Mutating a minibinder against an ester cyclase

Target, an ester cyclase from unclassified Anaerolineae: MSVREIAESFTKAMNSGDWEKVESFLSEDFKFMGPVPEPMSGKQWVRLSKSMLRAFPDIQYHFRIDSIEGDVVRTTTRLTGTHTGGLDLTAMGLGVIPATGISFSNPEEEGEAVVKGDKVVSLHVKSVEGSGLMGILQKIGVEVPVK

Starting binder: SVSEEDKKLFEFYEREFYRLILLYLDIIDDDDGDAEDAVEAAKKVMTKEQLKEMFQFFNEYFKKKGGKGKFNFKFDF

Predicted structure:
């Protein structure tokens, strides 16, 4: 498959929220780079993304291809969604935050995917203020009941 | 307005926030994963006092940026 054919199929899978299909496009050594402490593996990125999908079942990435130069695919994403599922913050001692019904619309993020063979080997998202999971939390809030 | 020191601290806390979530997800998704073990591992990354400090910082930071978010933290460890 061409770089364009792989990029188009990957984009479609991302925009449909089909994370099993998204994972099928990732190389074994895939790395995701963004506002994370270290590059995430494909398994880690998919786990995080599925956790977000559980909290925001209508999440949309609005993922699009801006240009392709050789193996390099320049992309744009913009997260939108509504907090209608449980947001699991158990790692912070907050438990699962129940749905608030609050919607969010994050700013656009530029990115760069590298395609080699039939696989996506890396995705780098240039984080901006108000983007990512922290941007979502800023907009929906995290309220834990206090007696 | 947000100072340059506040922006750097936000970036640090944002990275630690992701570190905690990924650590938790990696453990509970394992065949022999235990939620209590995952929480214990997360506490080694940030103590209860550090978590409280982080959420208090996020509350102030988001207010300065015009966000609606409130982190009303309850200690339930």
């Amino acid at each position: 498959m061409s770089v364009r054919e792989i990029a188009e199929s990957f984009t479609k899978a991302m925009n449909s929220g089909d994370w099993e299909k998204v994972e099928s496009f990732l190389s074994e050594d895939f790395k995701f780079m963004g506002p994370v402490p270290e590059p995430m593996s494909g398994k880690q990125w998919v786990r995080l993304s599925k956790s977000m999908l559980r909290a925001f079942p209508d999440i949309q990435y609005h993922f699009r291809i801006d240009s392709i130069e050789g193996d390099v695919v320049r992309t744009t994403t913009r997260l939108t969604g509504t907090h209608t599922g449980g947001l699991d913050l158990t790692a912070m001692g907050l438990g699962v935050i129940p749905a608030t019904g609050i919607s969010f619309s994050n700013p656009e993020e530029e990115g760069e995917a590298v395609v080699k063979g039939d696989k996506v080997v890396s995705l780098h998202v240039k984080s901006v203020e108000g983007s990512g999971l922290m941007g979502i939390l800023q907009k929906i809030g995290v309220e834990v009941p206090v007696k | 307005s947000v100072s340059e020191e506040d922006k750097k601290l936000f970036e640090f806390y944002e990275r630690e926030f992701y570190r905690l979530i990924l650590l938790y997800l990696d453990i509970i998704d394992d065949d022999d994963g235990d939620a209590e073990d995952a929480v214990e591992a997360a506490k080694k990354v940030m103590t209860k006092e550090q978590l409280k400090e982080m959420f208090q910082f996020f509350n102030e930071y988001f207010k300065k940026k015009g966000g609606k978010g409130k982190f009303n933290f309850k200690f339930d460890f």

All structures and binding effects here are predicted by computation, not measured in a laboratory.

1. The starting binder is the first reference. Its Y18 touches target P35, V36 and L48 and hydrogen-bonds to L133's backbone; F55 meets target M92 and L94, F58 meets M134, and K74 grazes V144. Are the mutations Y18→I, F55→S, F58→E and K74→R likely to hurt the interaction? Result: Yes, severely, the prediction says. No reliable complex emerges. Stripping aromatic rings from hydrophobic contacts is a plausible cause.

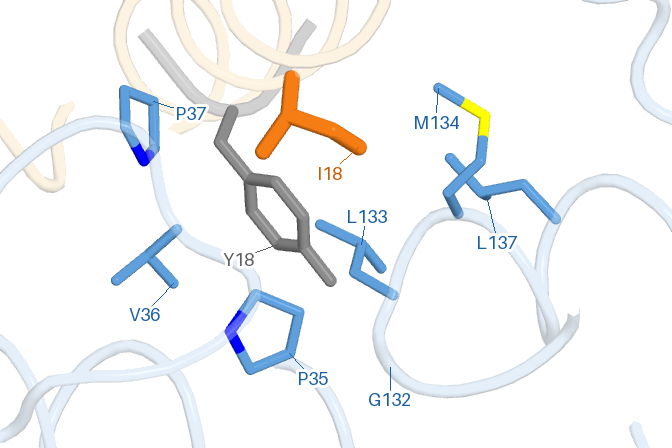
Y18→I near target P35, V36 and L133, with the old side chain gray, the new one orange and target residues blue. In every panel, a dashed line is a polar contact in that particular model; only those that persist from model to model count as bonds in the text.

2. Binder F10 grazes target M134, E14 lies against it, and I21 and F55 touch target M92. Which better describes the F10→N, E14→D, I21→Y, F55→R variant: stronger than the reference, or weaker? Result: Far weaker, as modelled. Its placement is uncertain. Added bulk and charge around target M92 may be responsible, though no mutation is isolated.

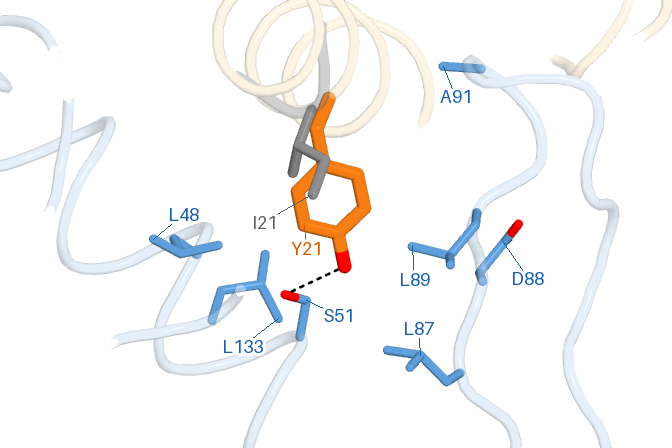
I21→Y near target L48, L89 and L133.

3. Binder G67 has no steady contact, while N72 pairs backbones with target V142. Would G67→T with N72→T be preferred over the reference? Result: No; neither is predicted to bind better, so the reference stays. T67 hydrogen-bonds to target Q138, but T72 only brushes G141 and V142, so gain and loss may cancel.

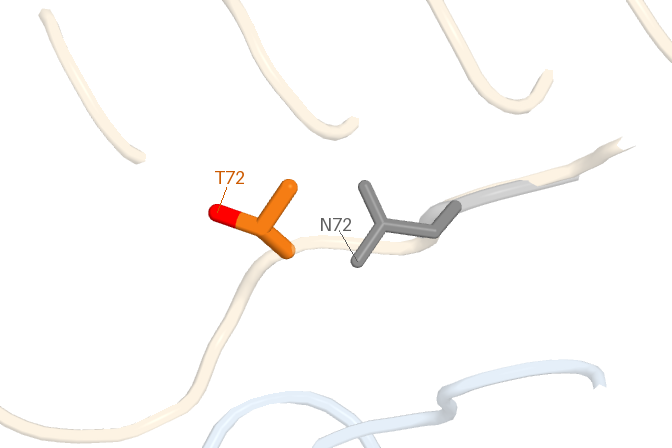
N72→T, with the old binder laid onto the new pose and no target residue close enough to draw.

4. Binder L22 touches target M40 and L48; K52 has no steady partner. Should L22→I with K52→D be considered a downgrade? Result: No, a predicted upgrade, and the new reference. I22 meets target M40 and Q44, D52 makes no steady contact, and binder R19 gains a salt bridge with target E38. The branched isoleucine may fit better, but credit cannot be separated.

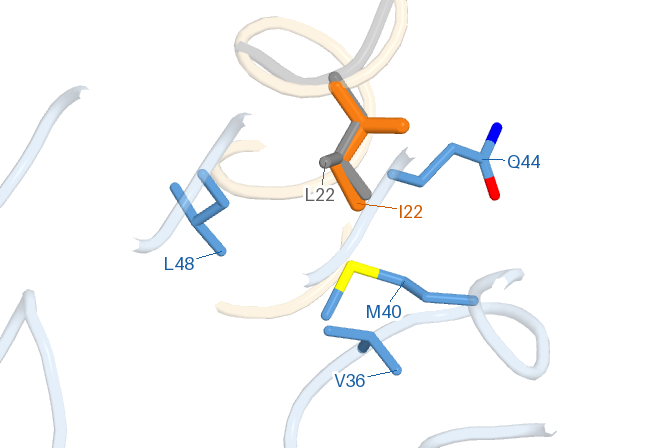
L22→I near target M40, Q44 and L48.

5. Binder I22 touches target M40 and Q44; D26 hydrogen-bonds to Q44 and forms a salt bridge with R47. Is my colleague right that I22→G with D26→Y binds more poorly? Result: Yes, much more poorly in the prediction. Both new residues merely skim target Q44. Glycine offers no side chain and tends to loosen helices, while tyrosine lacks the charge that probably suits target R47.

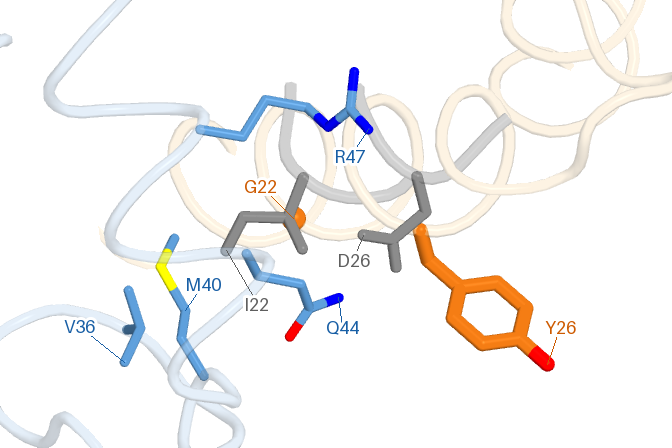
I22→G and D26→Y near target M40, Q44 and R47.

6. Binder E14 touches target P35 and M134, R19 meets P37 and E38, I21 meets M92, and F62 meets M134 and Q138. My supervisor asks: is the E14→F, R19→M, I21→W, F62→Q version a better binder? Result: No, it is expected to be far poorer. No dependable pose appears. As in round 2, a large ring at 21 may crowd the interface, though other losses could contribute.

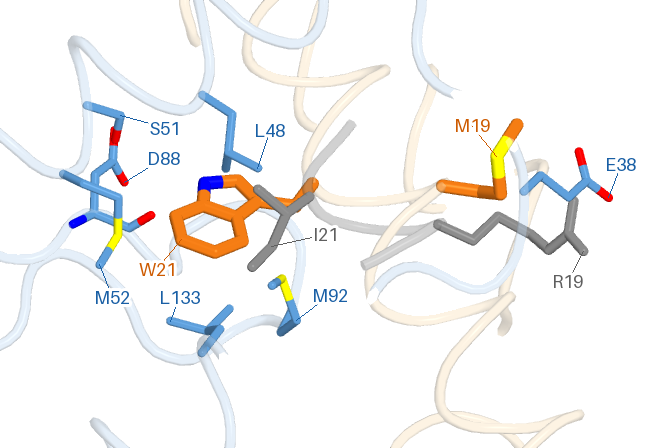
I21→W and R19→M near target E38, L48 and M92.

7. Binder Y18 spans target P35, V36, L48 and L133, and F58 touches target M134. Is Y18→L with F58→T likely to hurt the interaction? Result: Yes, it likely does. L18 keeps only target V36 and L48, T58 hardly reaches M134, and the binder's loop loses its backbone bonds to V142. Leucine cannot supply tyrosine's hydrogen bond, and both smaller residues probably leave gaps.

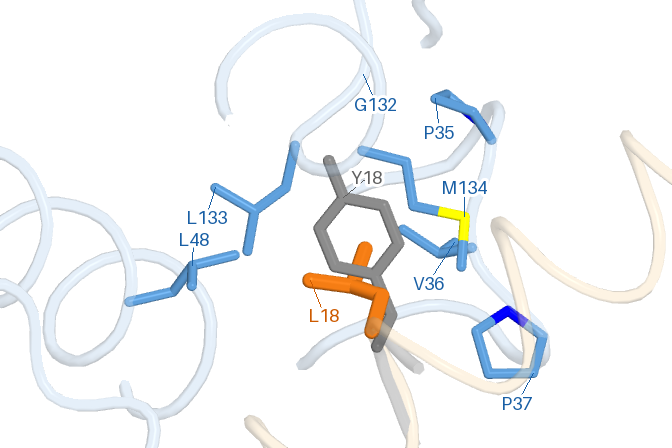
Y18→L near target V36, L48 and L133.

8. Binder L25 touches target R47, L48 and S51, and F73 touches L94; binder K43 and F75 have no steady contacts. Is the L25→Q, K43→R, F73→V, F75→L variant stronger or weaker? Result: A stronger binder by prediction, and it becomes the reference. Q25 hydrogen-bonds to target S51, and R43 to A91's backbone. V73 meets target L94 and V144, while L75 brushes G93 and L94. The added hydrogen bonds may explain the joint gain.

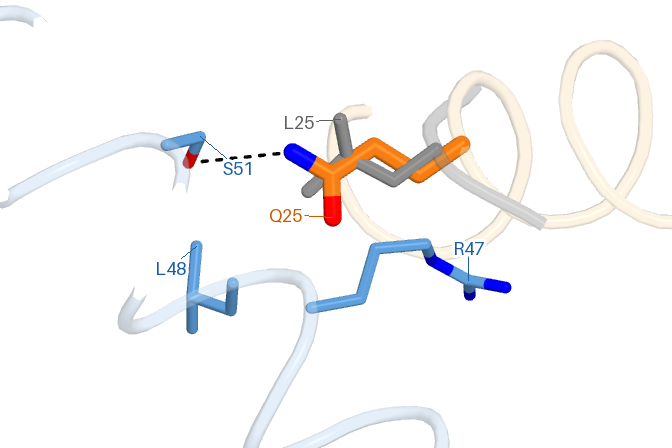
L25→Q near target R47, L48 and S51.

9. Binder D52, in the third helix, has no steady target contact. Would D52→R be preferred over the reference? Result: Yes, it is computed to bind better and is carried forward. R52 has no partner either, so its own contacts give no explanation. The effect may be indirect: binder F62 gains target L137, F71 gains M134, and K68 pairs backbones with Q138.

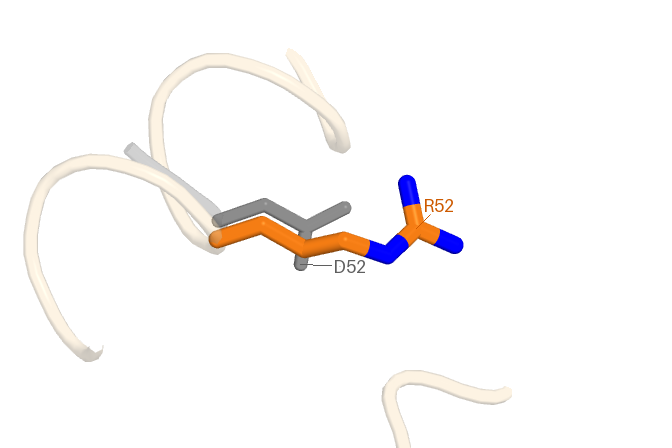
D52→R, with no target residue close enough to draw.

10. Binder Q25 touches target R47 and hydrogen-bonds to S51. Should Q25→I be considered a downgrade? Result: Yes, a predicted downgrade. I25 touches target R47 and L48 but cannot bond to S51, and the binder's backbone links to Q138 disappear. This lone mutation suggests that a polar partner suits the serine better than extra hydrophobic contact.

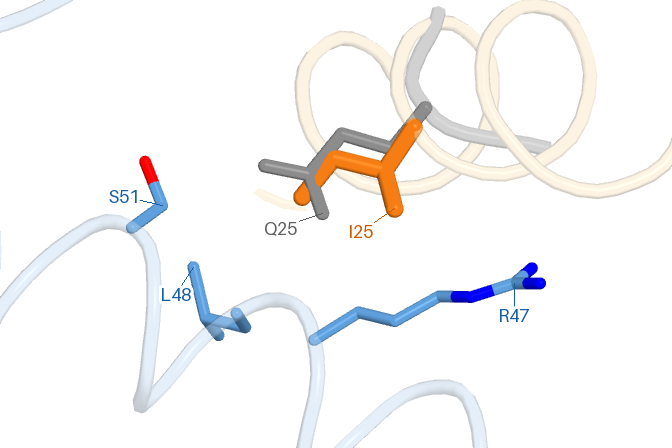
Q25→I near target R47, L48 and S51.

11. Binder R15 touches target V36 and P37, R43 bonds to A91's backbone, F62 meets M134, L137 and Q138, and L75 grazes M92 and L94. Is it true that R15→K, R43→N, F62→L and L75→F together weaken binding? Result: Yes, according to the model. K15 retains only target P37, L62 only Q138, and N43 loses its bond. F75 settles against target L94, apparently too little to offset the shorter reach elsewhere.

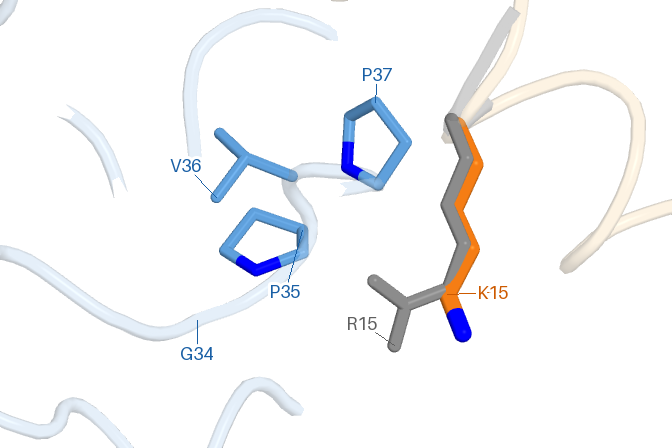
R15→K near target V36 and P37.

12. Binder F10 grazes target M134, F17 nestles among L89, M92, L133, M134 and L137, I22 meets M40 and Q44, and G69 pairs backbones with Q138. Is the F10→Y, F17→E, I22→L, G69→I version a better binder? Result: No, it is predicted to be much poorer. No trustworthy pose is found. Putting glutamate's charge into a hydrophobic pocket is the likeliest cause, though untested alone.

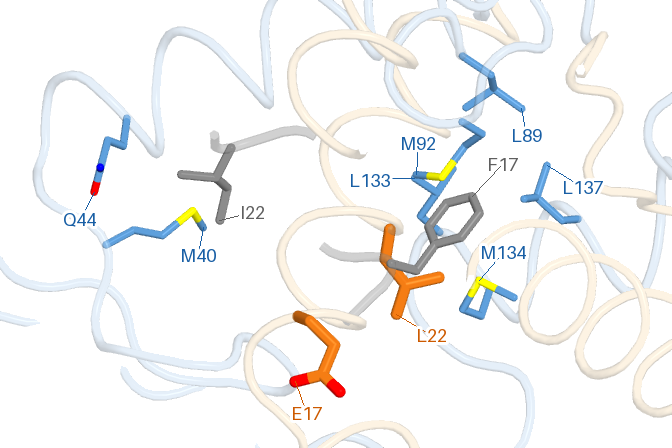
I22→L and F17→E, laid onto the earlier design's pose, near target M40, M92 and L133.

13. Binder F58 rests against target M134. Could you tell me whether F58→Y is likely to hurt the interaction? Result: Yes, it is predicted to. Y58 still touches target M134, but binder F62 loses L137, and Y61 and K65 lose their packing against E129. The added hydroxyl may nudge the third helix out of place.

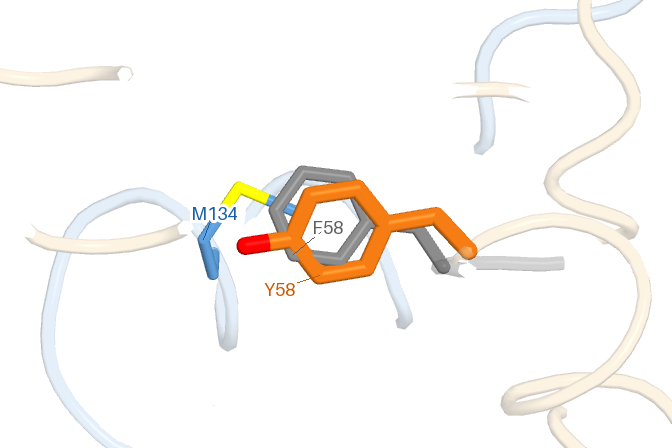
F58→Y beside target M134.

14. Binder R15 lies along target V36 and P37. Which describes R15→L: a stronger binder, or a weaker one? Result: A weaker one, in the computation. L15 keeps both contacts and adds target P35, yet binder E14 loses P35 and F62 loses L137. The local contacts do not explain the drop; more hydrophobic contact need not help.

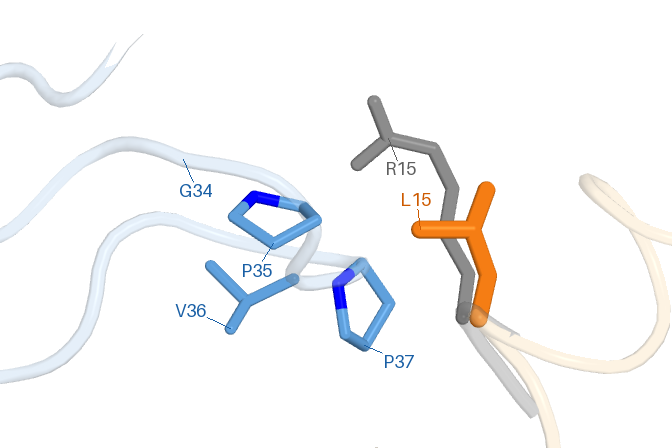
R15→L near target P35, V36 and P37.

15. Binder R19 touches target P37 and forms a salt bridge with E38; binder R43 bonds to target A91's backbone. Would R19→M with R43→Q be preferred? Result: No, the reference is predicted to bind far better. M19 keeps only target P37, and Q43 has no steady contact. Both arginines' polar links vanish, which probably matters, though their shares are unknown.

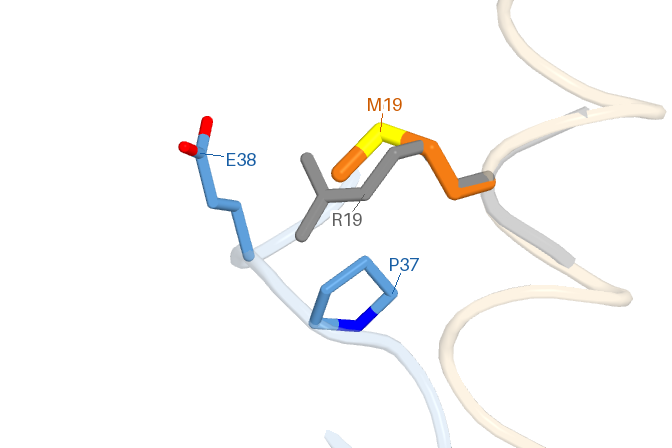
R19→M near target P37 and E38.

16. Binder R15 touches target V36 and P37, Q25 bonds to S51, and K70 pairs backbones with V142; binder L51 meets target M92. Is the R15→E, Q25→M, L51→V, K70→A variant a downgrade? Result: Yes, a modelled downgrade. E15 and V51 keep their contacts, M25 trades the target S51 bond for L48 contact, and A70 only skims G141. The lost hydrogen bonds may contribute, echoing round 10.

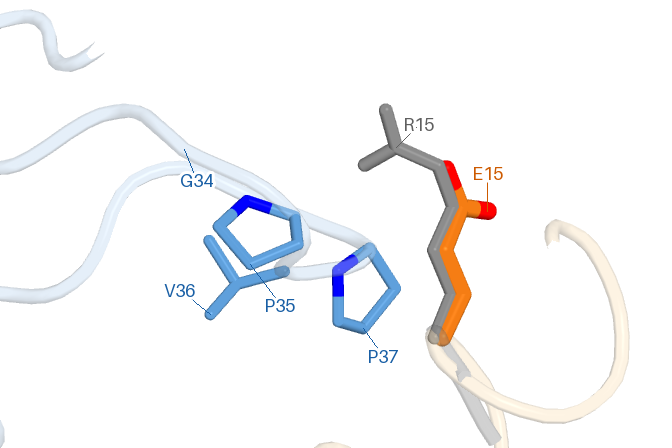
R15→E near target V36 and P37.

17. Binder Y24 touches target T90 and A91, and F55 touches M92 and L94. Does Y24→N with F55→H bind more poorly, as my colleague thinks? Result: Yes, predicted binding is far poorer. N24 keeps only target A91, while H55 touches L94 and hydrogen-bonds to M92's backbone. That bond apparently cannot replace broad aromatic coverage of this loop and helix.

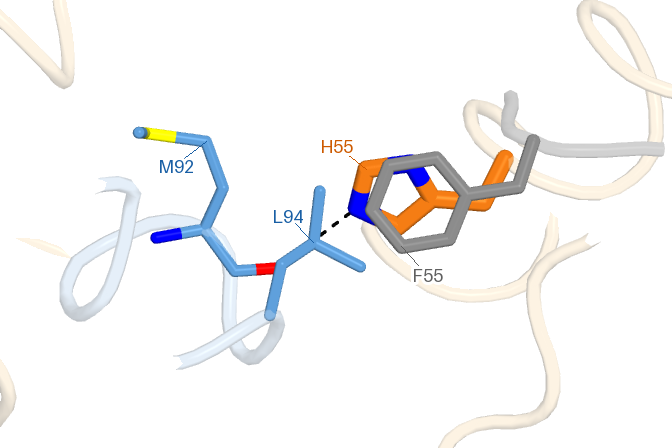
F55→H near target M92 and L94.

The best design is the round 9 reference, carrying L22→I, L25→Q, K43→R, K52→R, F73→V and F75→L. It is predicted to bind far better than the start, with a confidently modelled interface.

Final binder: SVSEEDKKLFEFYEREFYRLIILYQDIIDDDDGDAEDAVEAARKVMTKEQLREMFQFFNEYFKKKGGKGKFNVKLDF

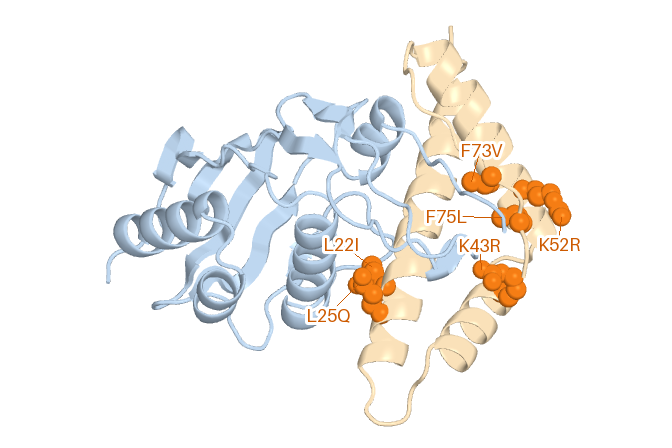
The final complex, with the target pale blue, the binder pale orange and side chains that differ from the start as orange spheres.

The predictions favor a hydrophobic center: binder F17, I21, F55, F58 and F62 against the target patch of M92, L94, L133, M134 and L137. Binder Y18 adds a ring and a hydrogen bond to target L133, Y24 covers T90 and A91, and I22 meets M40. Around this, they favor matched polar partners: binder R19 for target E38, Q25 for S51, D26 for Q44 and R47, and R43 for A91's backbone, with loop backbone bonds to Q138 and V142.

Single mutations support arginine over leucine at binder position 15, glutamine over isoleucine at 25, arginine over aspartate at 52, and phenylalanine over tyrosine at 58. Combined mutations suggest, less firmly, avoiding large rings at 21, smaller or charged replacements for the central aromatics, and the loss of salt bridges at the edge.